# Shaping a minibinder against a DUF2218 protein

The target is a DUF2218 domain-containing protein from Phenylobacterium sp.

Target sequence: MRSSSTIVTDHSHLYMAQLCHHFVDGAVAVLRDREGRIAFEAGEVYLRSSPVTLMILAQAPEPEALSVLEQTVEDQLRRLAEREPDLDVEWRRAPQPVDARP

Starting binder: STYEKFSDKVEKLYGYVEENPTDKNILKIIFEKFDEAEKLYKEKKISKKEFKDLIHKILEIKFYYEESKNQ

Co-folded model of the target and the binder:
């Protein structure tokens, strides 16, 4: 199962780097160029930054595990972005490829 | 509209990836679509809501492609 959030912010690269750094002790985190990946026990999170956007995609095998990833990343992002309390962190769930049937 | 024209390009890219899952240029094209969508948003040619919708679609194509490649 996948879920994504597109967050409009001028601090996207900083937040991506801080998220990856914060989670390195409890997960395997990789940061390269404009991309980041965080491998949690329950699933993984992909990040991409641009000058005006932080893009986050969470992936987990179960809906509850996916919700844990979403909330874990969102909670930390909001702590990092205290000066932007109005960040719009909206998660959109996509159909899984194996479950998508017309 | 600008959104509809770009959304059509994204849908065509999805179809192309379905038919050509091993094409090595697909990631380059995907990253170009991210950049194009951002440019349209910065130029105010698409709304914030339209921009987020396009990014969501492009992200789905990227992960579909990467899943197909990792067979």
């Amino acid at each position: 199962m996948r879920s994504s959030s597109t967050i409009v912010t001028d601090h996207s690269h900083l937040y991506m780097a801080q998220l990856c750094h914060h989670f390195v002790d409890g997960a395997v985190a990789v940061l390269r160029d404009r991309e980041g990946r965080i491998a949690f026990e329950a699933g993984e999170v992909y990040l991409r930054s641009s000058p005006v956007t932080l893009m986050i995609l969470a992936q987990a095998p179960e809906p509850e595990a996916l919700s844990v990833l979403e909330q874990t990343v969102e909670d930390q992002l909001r702590r990092l972005a205290e000066r932007e309390p109005d960040l719009d962190v909206e998660w959109r769930r996509a159909p899984q490829p194996v479950d998508a049937r017309p | 509209s600008t959104y509809e024209k770009f959304s059509d390009k994204v849908e065509k890219l999805y179809g192309y990836v379905e038919e050509n899952p091993t094409d090595k240029n697909i990631l380059k094209i995907i990253f170009e679509k991210f950049d194009e969508a951002e440019k349209l948003y910065k130029e105010k040619k698409i709304s914030k809501k339209e921009f987020k919708d396009l990014i969501h679609k492009i992200l789905e194509i990227k992960f579909y492609y990467e899943e197909s490649k990792n067979q």

All structures and binding outcomes here are computed predictions, not measurements.

## Helix 3 and its neighbours on helix 2

Problem: Is the binder double change Y41I and F63D predicted to harm or help the complex?

Solution: To harm it greatly, so the starting design remains the parent, the best design so far. Y41 on helix 2 rests against target V8, and F63 on helix 3 against target R2, Y46 and L57. The candidate cannot be placed reliably. Losing aromatic packing is a plausible cause, but either change could be responsible.

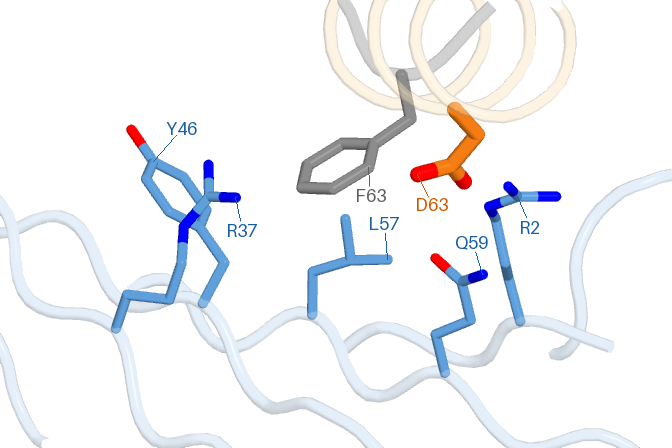
F63D near target R2, Y46 and L57, with the old side chain gray, the new one orange and target residues blue. In every panel, a dashed line is a polar contact in that particular model; the text goes by what most predictions agree on, which may be fewer bonds.

Problem: With E60D, would the binder be expected to hold the target more firmly?

Solution: No, less firmly. The shorter acid on helix 3 keeps its salt bridge to target R2 but no longer reaches target A94. Binder E67 also loses its bridge to R2, and binder F63 trades target Y46 for Q59. Length seems to matter even when charge is preserved.

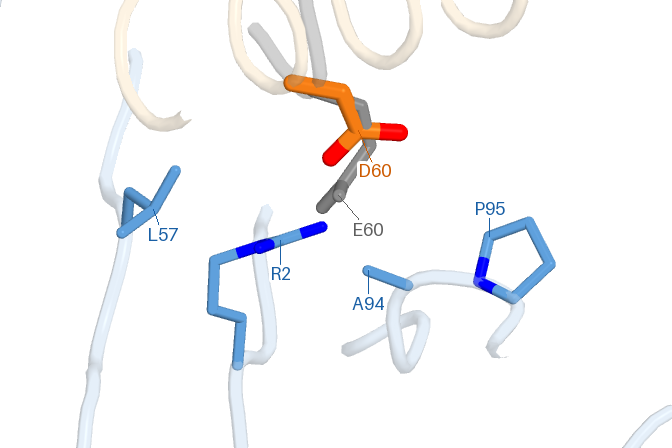
E60D beside target R2 and A94.

Problem: How does D53T rank against the parent in predicted binding?

Solution: About level, and it is not kept. On helix 3, a salt bridge to target R92 becomes a hydrogen bond, suggesting that a neutral polar partner is enough here.

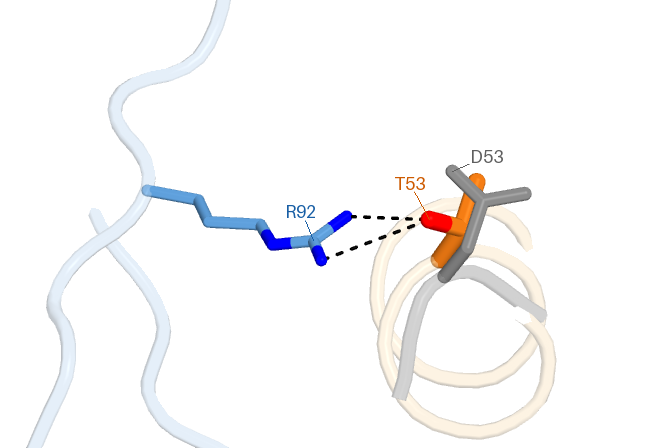
D53T beside target R92.

Problem: Does F51H make the modelled association less stable?

Solution: No, far more stable, and this candidate becomes the parent. Where phenylalanine on helix 3 merely leans on target T53, histidine hydrogen-bonds to it. Binder E38 also gains a hydrogen bond to T53 and contacts with target S50 and P51. A polar ring probably suits this hydroxyl-bearing patch better.

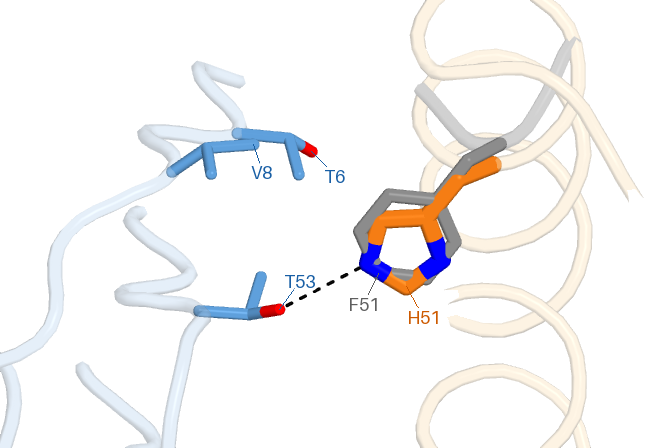
F51H among target T6, V8 and T53.

Problem: Are F34Y and D53S together predicted to strengthen or weaken binding?

Solution: To weaken it sharply, leaving no dependable binding pose. In the parent, F34 on helix 2 lies against target R48 and M55, while binder D53 only grazes target R92. Since position 53 accepted threonine, suspicion falls on the added hydroxyl at 34, though it is not tested alone.

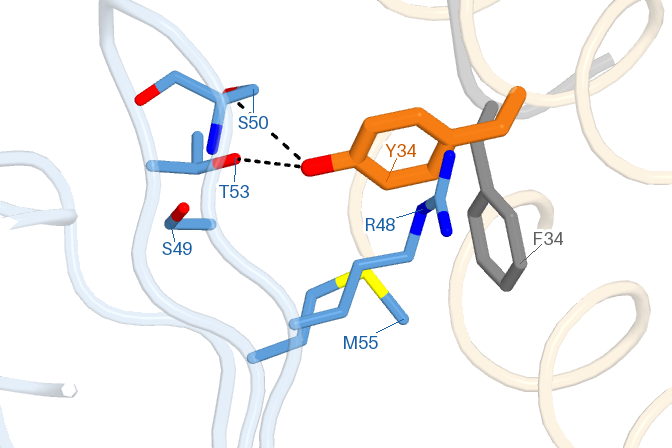
F34Y near target R48, S50 and M55.

## The patch around target R92 and A94

Problem: Is pairing H56F with F63Y harmful or helpful to the predicted complex?

Solution: Helpful, and both helix 3 changes carry forward. Position 56 gives up a hydrogen bond to target S4, keeps target A94 and adds packing against target R92. Position 63 retains target R2 and L57 while exchanging Y46 for Q59, and binder E60 now also packs against R2. Neither change can be credited alone.

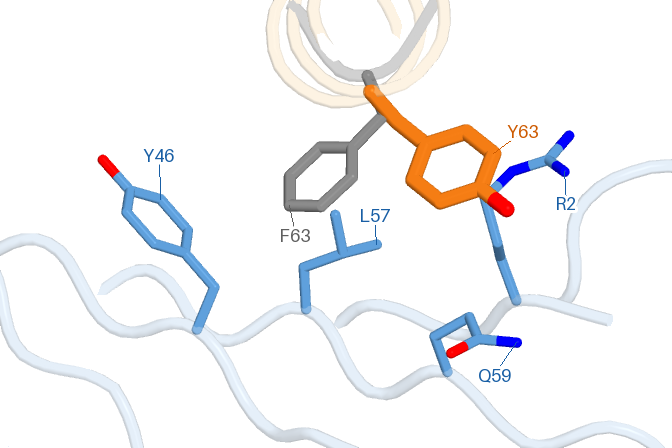
F63Y among target R2, Y46, L57 and Q59.

Problem: Would F56L give a firmer predicted hold?

Solution: No, a far weaker one. The parent's ring lies against target R92 and A94, whereas the leucine candidate finds no convincing placement. Hydrophobicity alone appears insufficient here.

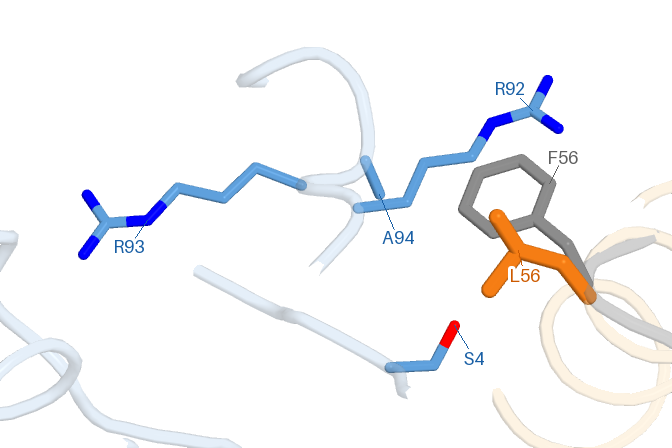
F56L laid onto the parent's pose, near target S4, R92 and A94.

Problem: Where does F56Q stand relative to the parent in computed binding?

Solution: Roughly level, so F56 stays. Glutamine still touches target R92, though not A94. Binder D53 loses its bridge to R92, and binder H51 gains packing with target T53. A ring is apparently optional; perhaps glutamine's flat amide fits along the arginine where branched leucine cannot.

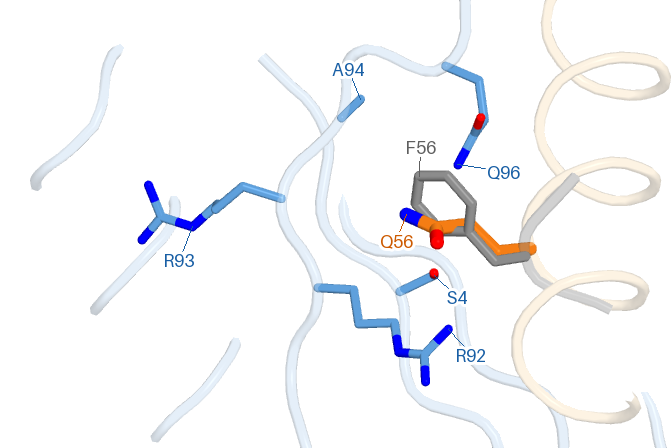
F56Q near target R92 and A94.

## The target's P51–V52 turn and the charged contacts

Problem: Do E38I and E66A together destabilize the modelled association?

Solution: Yes, it becomes less stable. E38 on helix 2 hydrogen-bonds to target S50, T53 and the V52 backbone; isoleucine only rests against S50. Alanine at 66 on helix 3 forfeits a salt bridge to target R37, and binder D35 loses its bridge to target R48. Any of these losses may contribute.

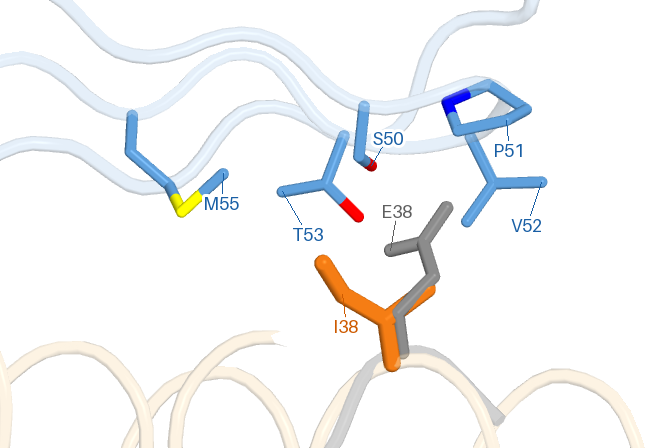
E38I beside target S50, P51, V52 and T53.

Problem: Is E38Q predicted to strengthen or weaken binding?

Solution: To weaken it greatly. Glutamine keeps the hydrogen bond to target S50 but loses those to target T53 and the V52 backbone. Binder H51 also slips from hydrogen bonding with T53 to simple contact. The network seems to need a carboxylate, whose oxygens can both accept hydrogen bonds.

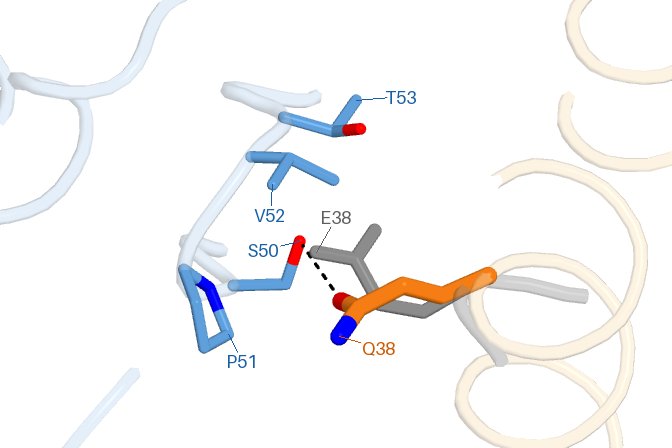
E38Q beside target S50, V52 and T53.

Problem: Do E60W and E66M together help or harm the modelled complex?

Solution: They harm it severely, and no reliable pose emerges. These helix 3 glutamates form salt bridges with target R2 and R37, respectively, which neither replacement can make. Lost charge or tryptophan's bulk could be to blame.

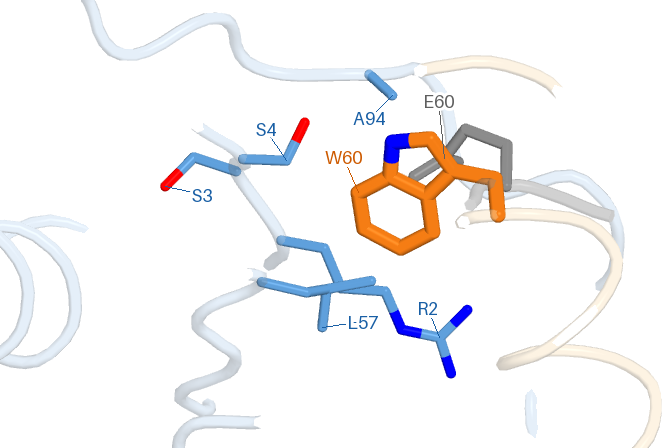
E60W near target R2, L57 and A94.

Problem: With D35N and Y41L, would the predicted grip be firmer?

Solution: No, much looser. On helix 2, asparagine gives up salt bridges to target R34 and R48, while leucine keeps target V8 but loses V52. Binder E60 also stops packing against target R2. The effects of lost charge and reduced hydrophobic coverage cannot be separated.

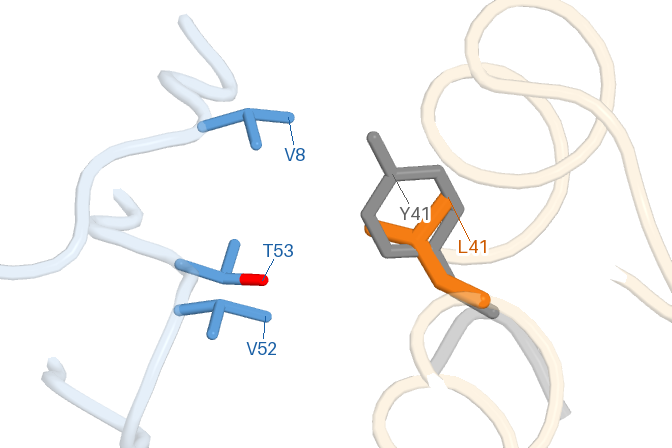
Y41L near target V8 and V52.

Problem: How does E38M with K52E rank in predicted binding?

Solution: Far below the parent, without a trustworthy pose. Methionine cannot reproduce the hydrogen bonds of binder E38. K52 on helix 3 touches target T6 and pairs with target D88, so reversing its charge probably adds repulsion. Either change might suffice.

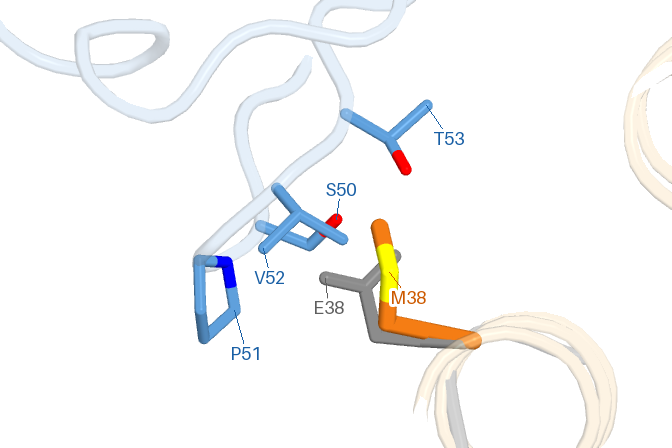
E38M laid onto the parent's pose, beside target S50, V52 and T53.

Problem: Does K52N with F56Y make the computed association less stable?

Solution: Yes, far less, and the binder's placement becomes uncertain. Asparagine cannot form the salt bridge to target D88, while tyrosine adds a hydroxyl to the ring that lay against target R92 and A94. The cause remains unresolved.

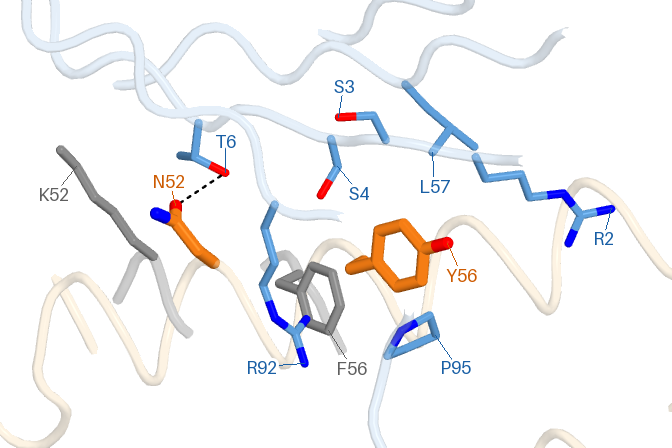
F56Y and K52N near target S4, T6 and R92.

## Around target R34, R37 and V52

Problem: Is D35F expected to strengthen or weaken binding?

Solution: To weaken it. Aspartate on helix 2 bridges target R34 and R48, whereas phenylalanine finds no lasting partner. Binder E60 also loses its packing against target R2. The arginine pair seems to favor an acid.

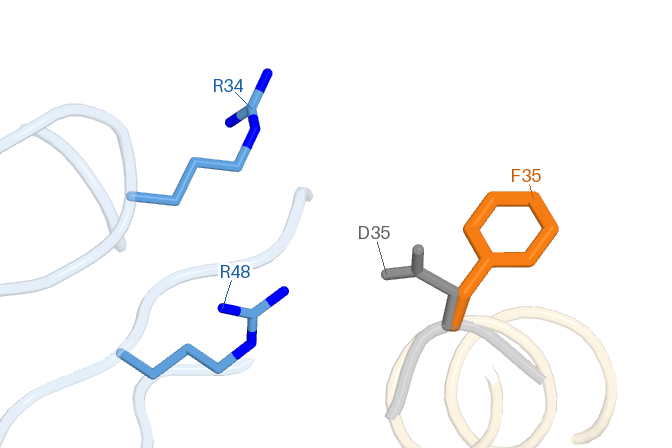
D35F beside target R34 and R48.

Problem: Is D35E harmful or helpful in the prediction?

Solution: Neither; it is roughly neutral, and D35 stays. Glutamate preserves the bridges to target R34 and R48, suggesting that charge matters more than length here.

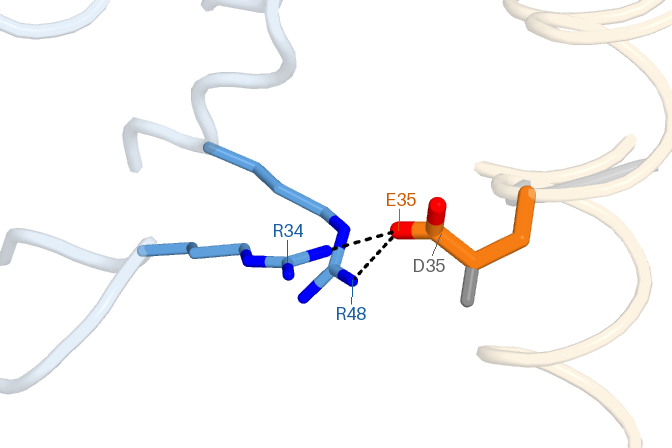
D35E beside target R34 and R48.

Problem: Would K42V with K62H make the modelled binder hold more firmly?

Solution: Yes, and both changes enter the parent. Valine on helix 2 maintains contact with target V52. Histidine on helix 3 still meets target Y46 but removes a positive charge near target R37. Binder L59 gains target M55, although the binder's D35 and E66 lose bridges to target R48 and R37, respectively. Relieved repulsion is a plausible explanation, but neither change is tested alone.

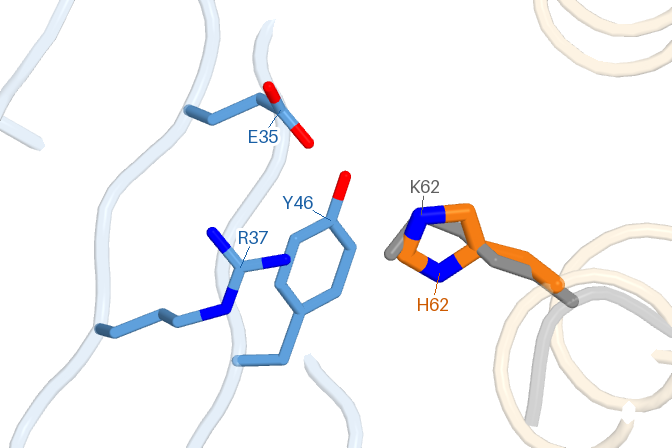
K62H near target E35, R37 and Y46.

Problem: Where does E19K with Y41F rank in predicted binding?

Solution: About level with the parent, and neither is kept. Position 19 on helix 1 makes no lasting target contact either way. Phenylalanine at 41 still covers target V8 and V52, so the tyrosine hydroxyl appears dispensable.

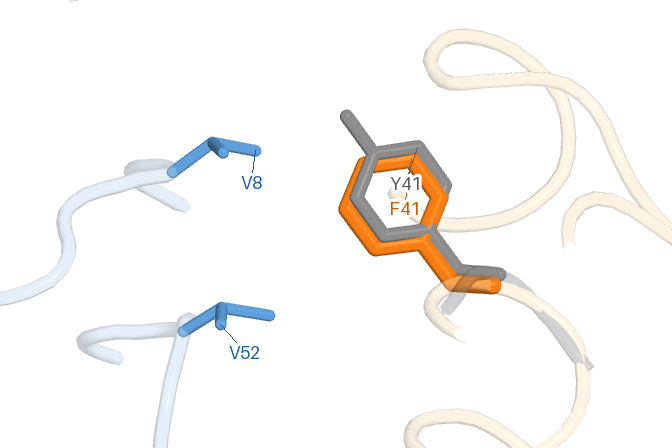
Y41F beside target V8 and V52.

## The whole interface

The best design carries K42V, F51H, H56F, K62H and F63Y. Its predicted binding is far better than the starting design's, and its interface is modelled with confidence.

Final binder: STYEKFSDKVEKLYGYVEENPTDKNILKIIFEKFDEAEKLYVEKKISKKEHKDLIFKILEIHYYYEESKNQ

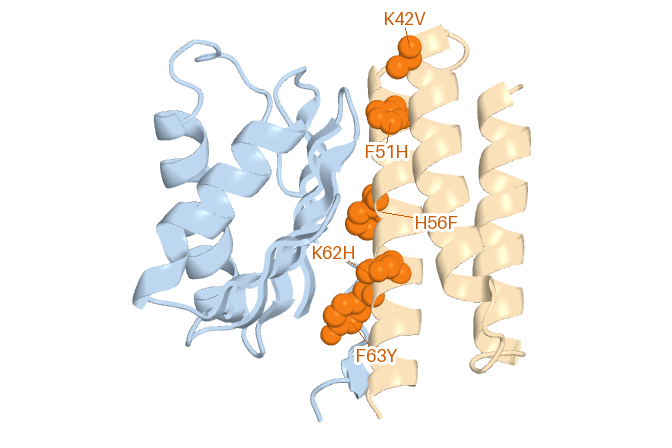
The final complex, with the target pale blue, the binder pale orange and side chains that differ from the start as orange spheres.

The predictions most clearly favor binder E38 and H51, which hydrogen-bond to the target's S50–T53 stretch. They also favor acids facing target arginines: aspartate or glutamate at binder position 35, and glutamate over aspartate at 60. Position 56 accepts phenylalanine or glutamine, and 53 tolerates threonine.

Paired changes give less certain support to binder phenylalanine at 34, aromatic rings at 41 and 63, lysine at 52, and valine at 42 alongside histidine at 62. The predictions argue against replacing E38, even with glutamine, removing the acid at 35, or placing leucine at 56. Like charges opposite target R37 or D88 are probably best avoided too.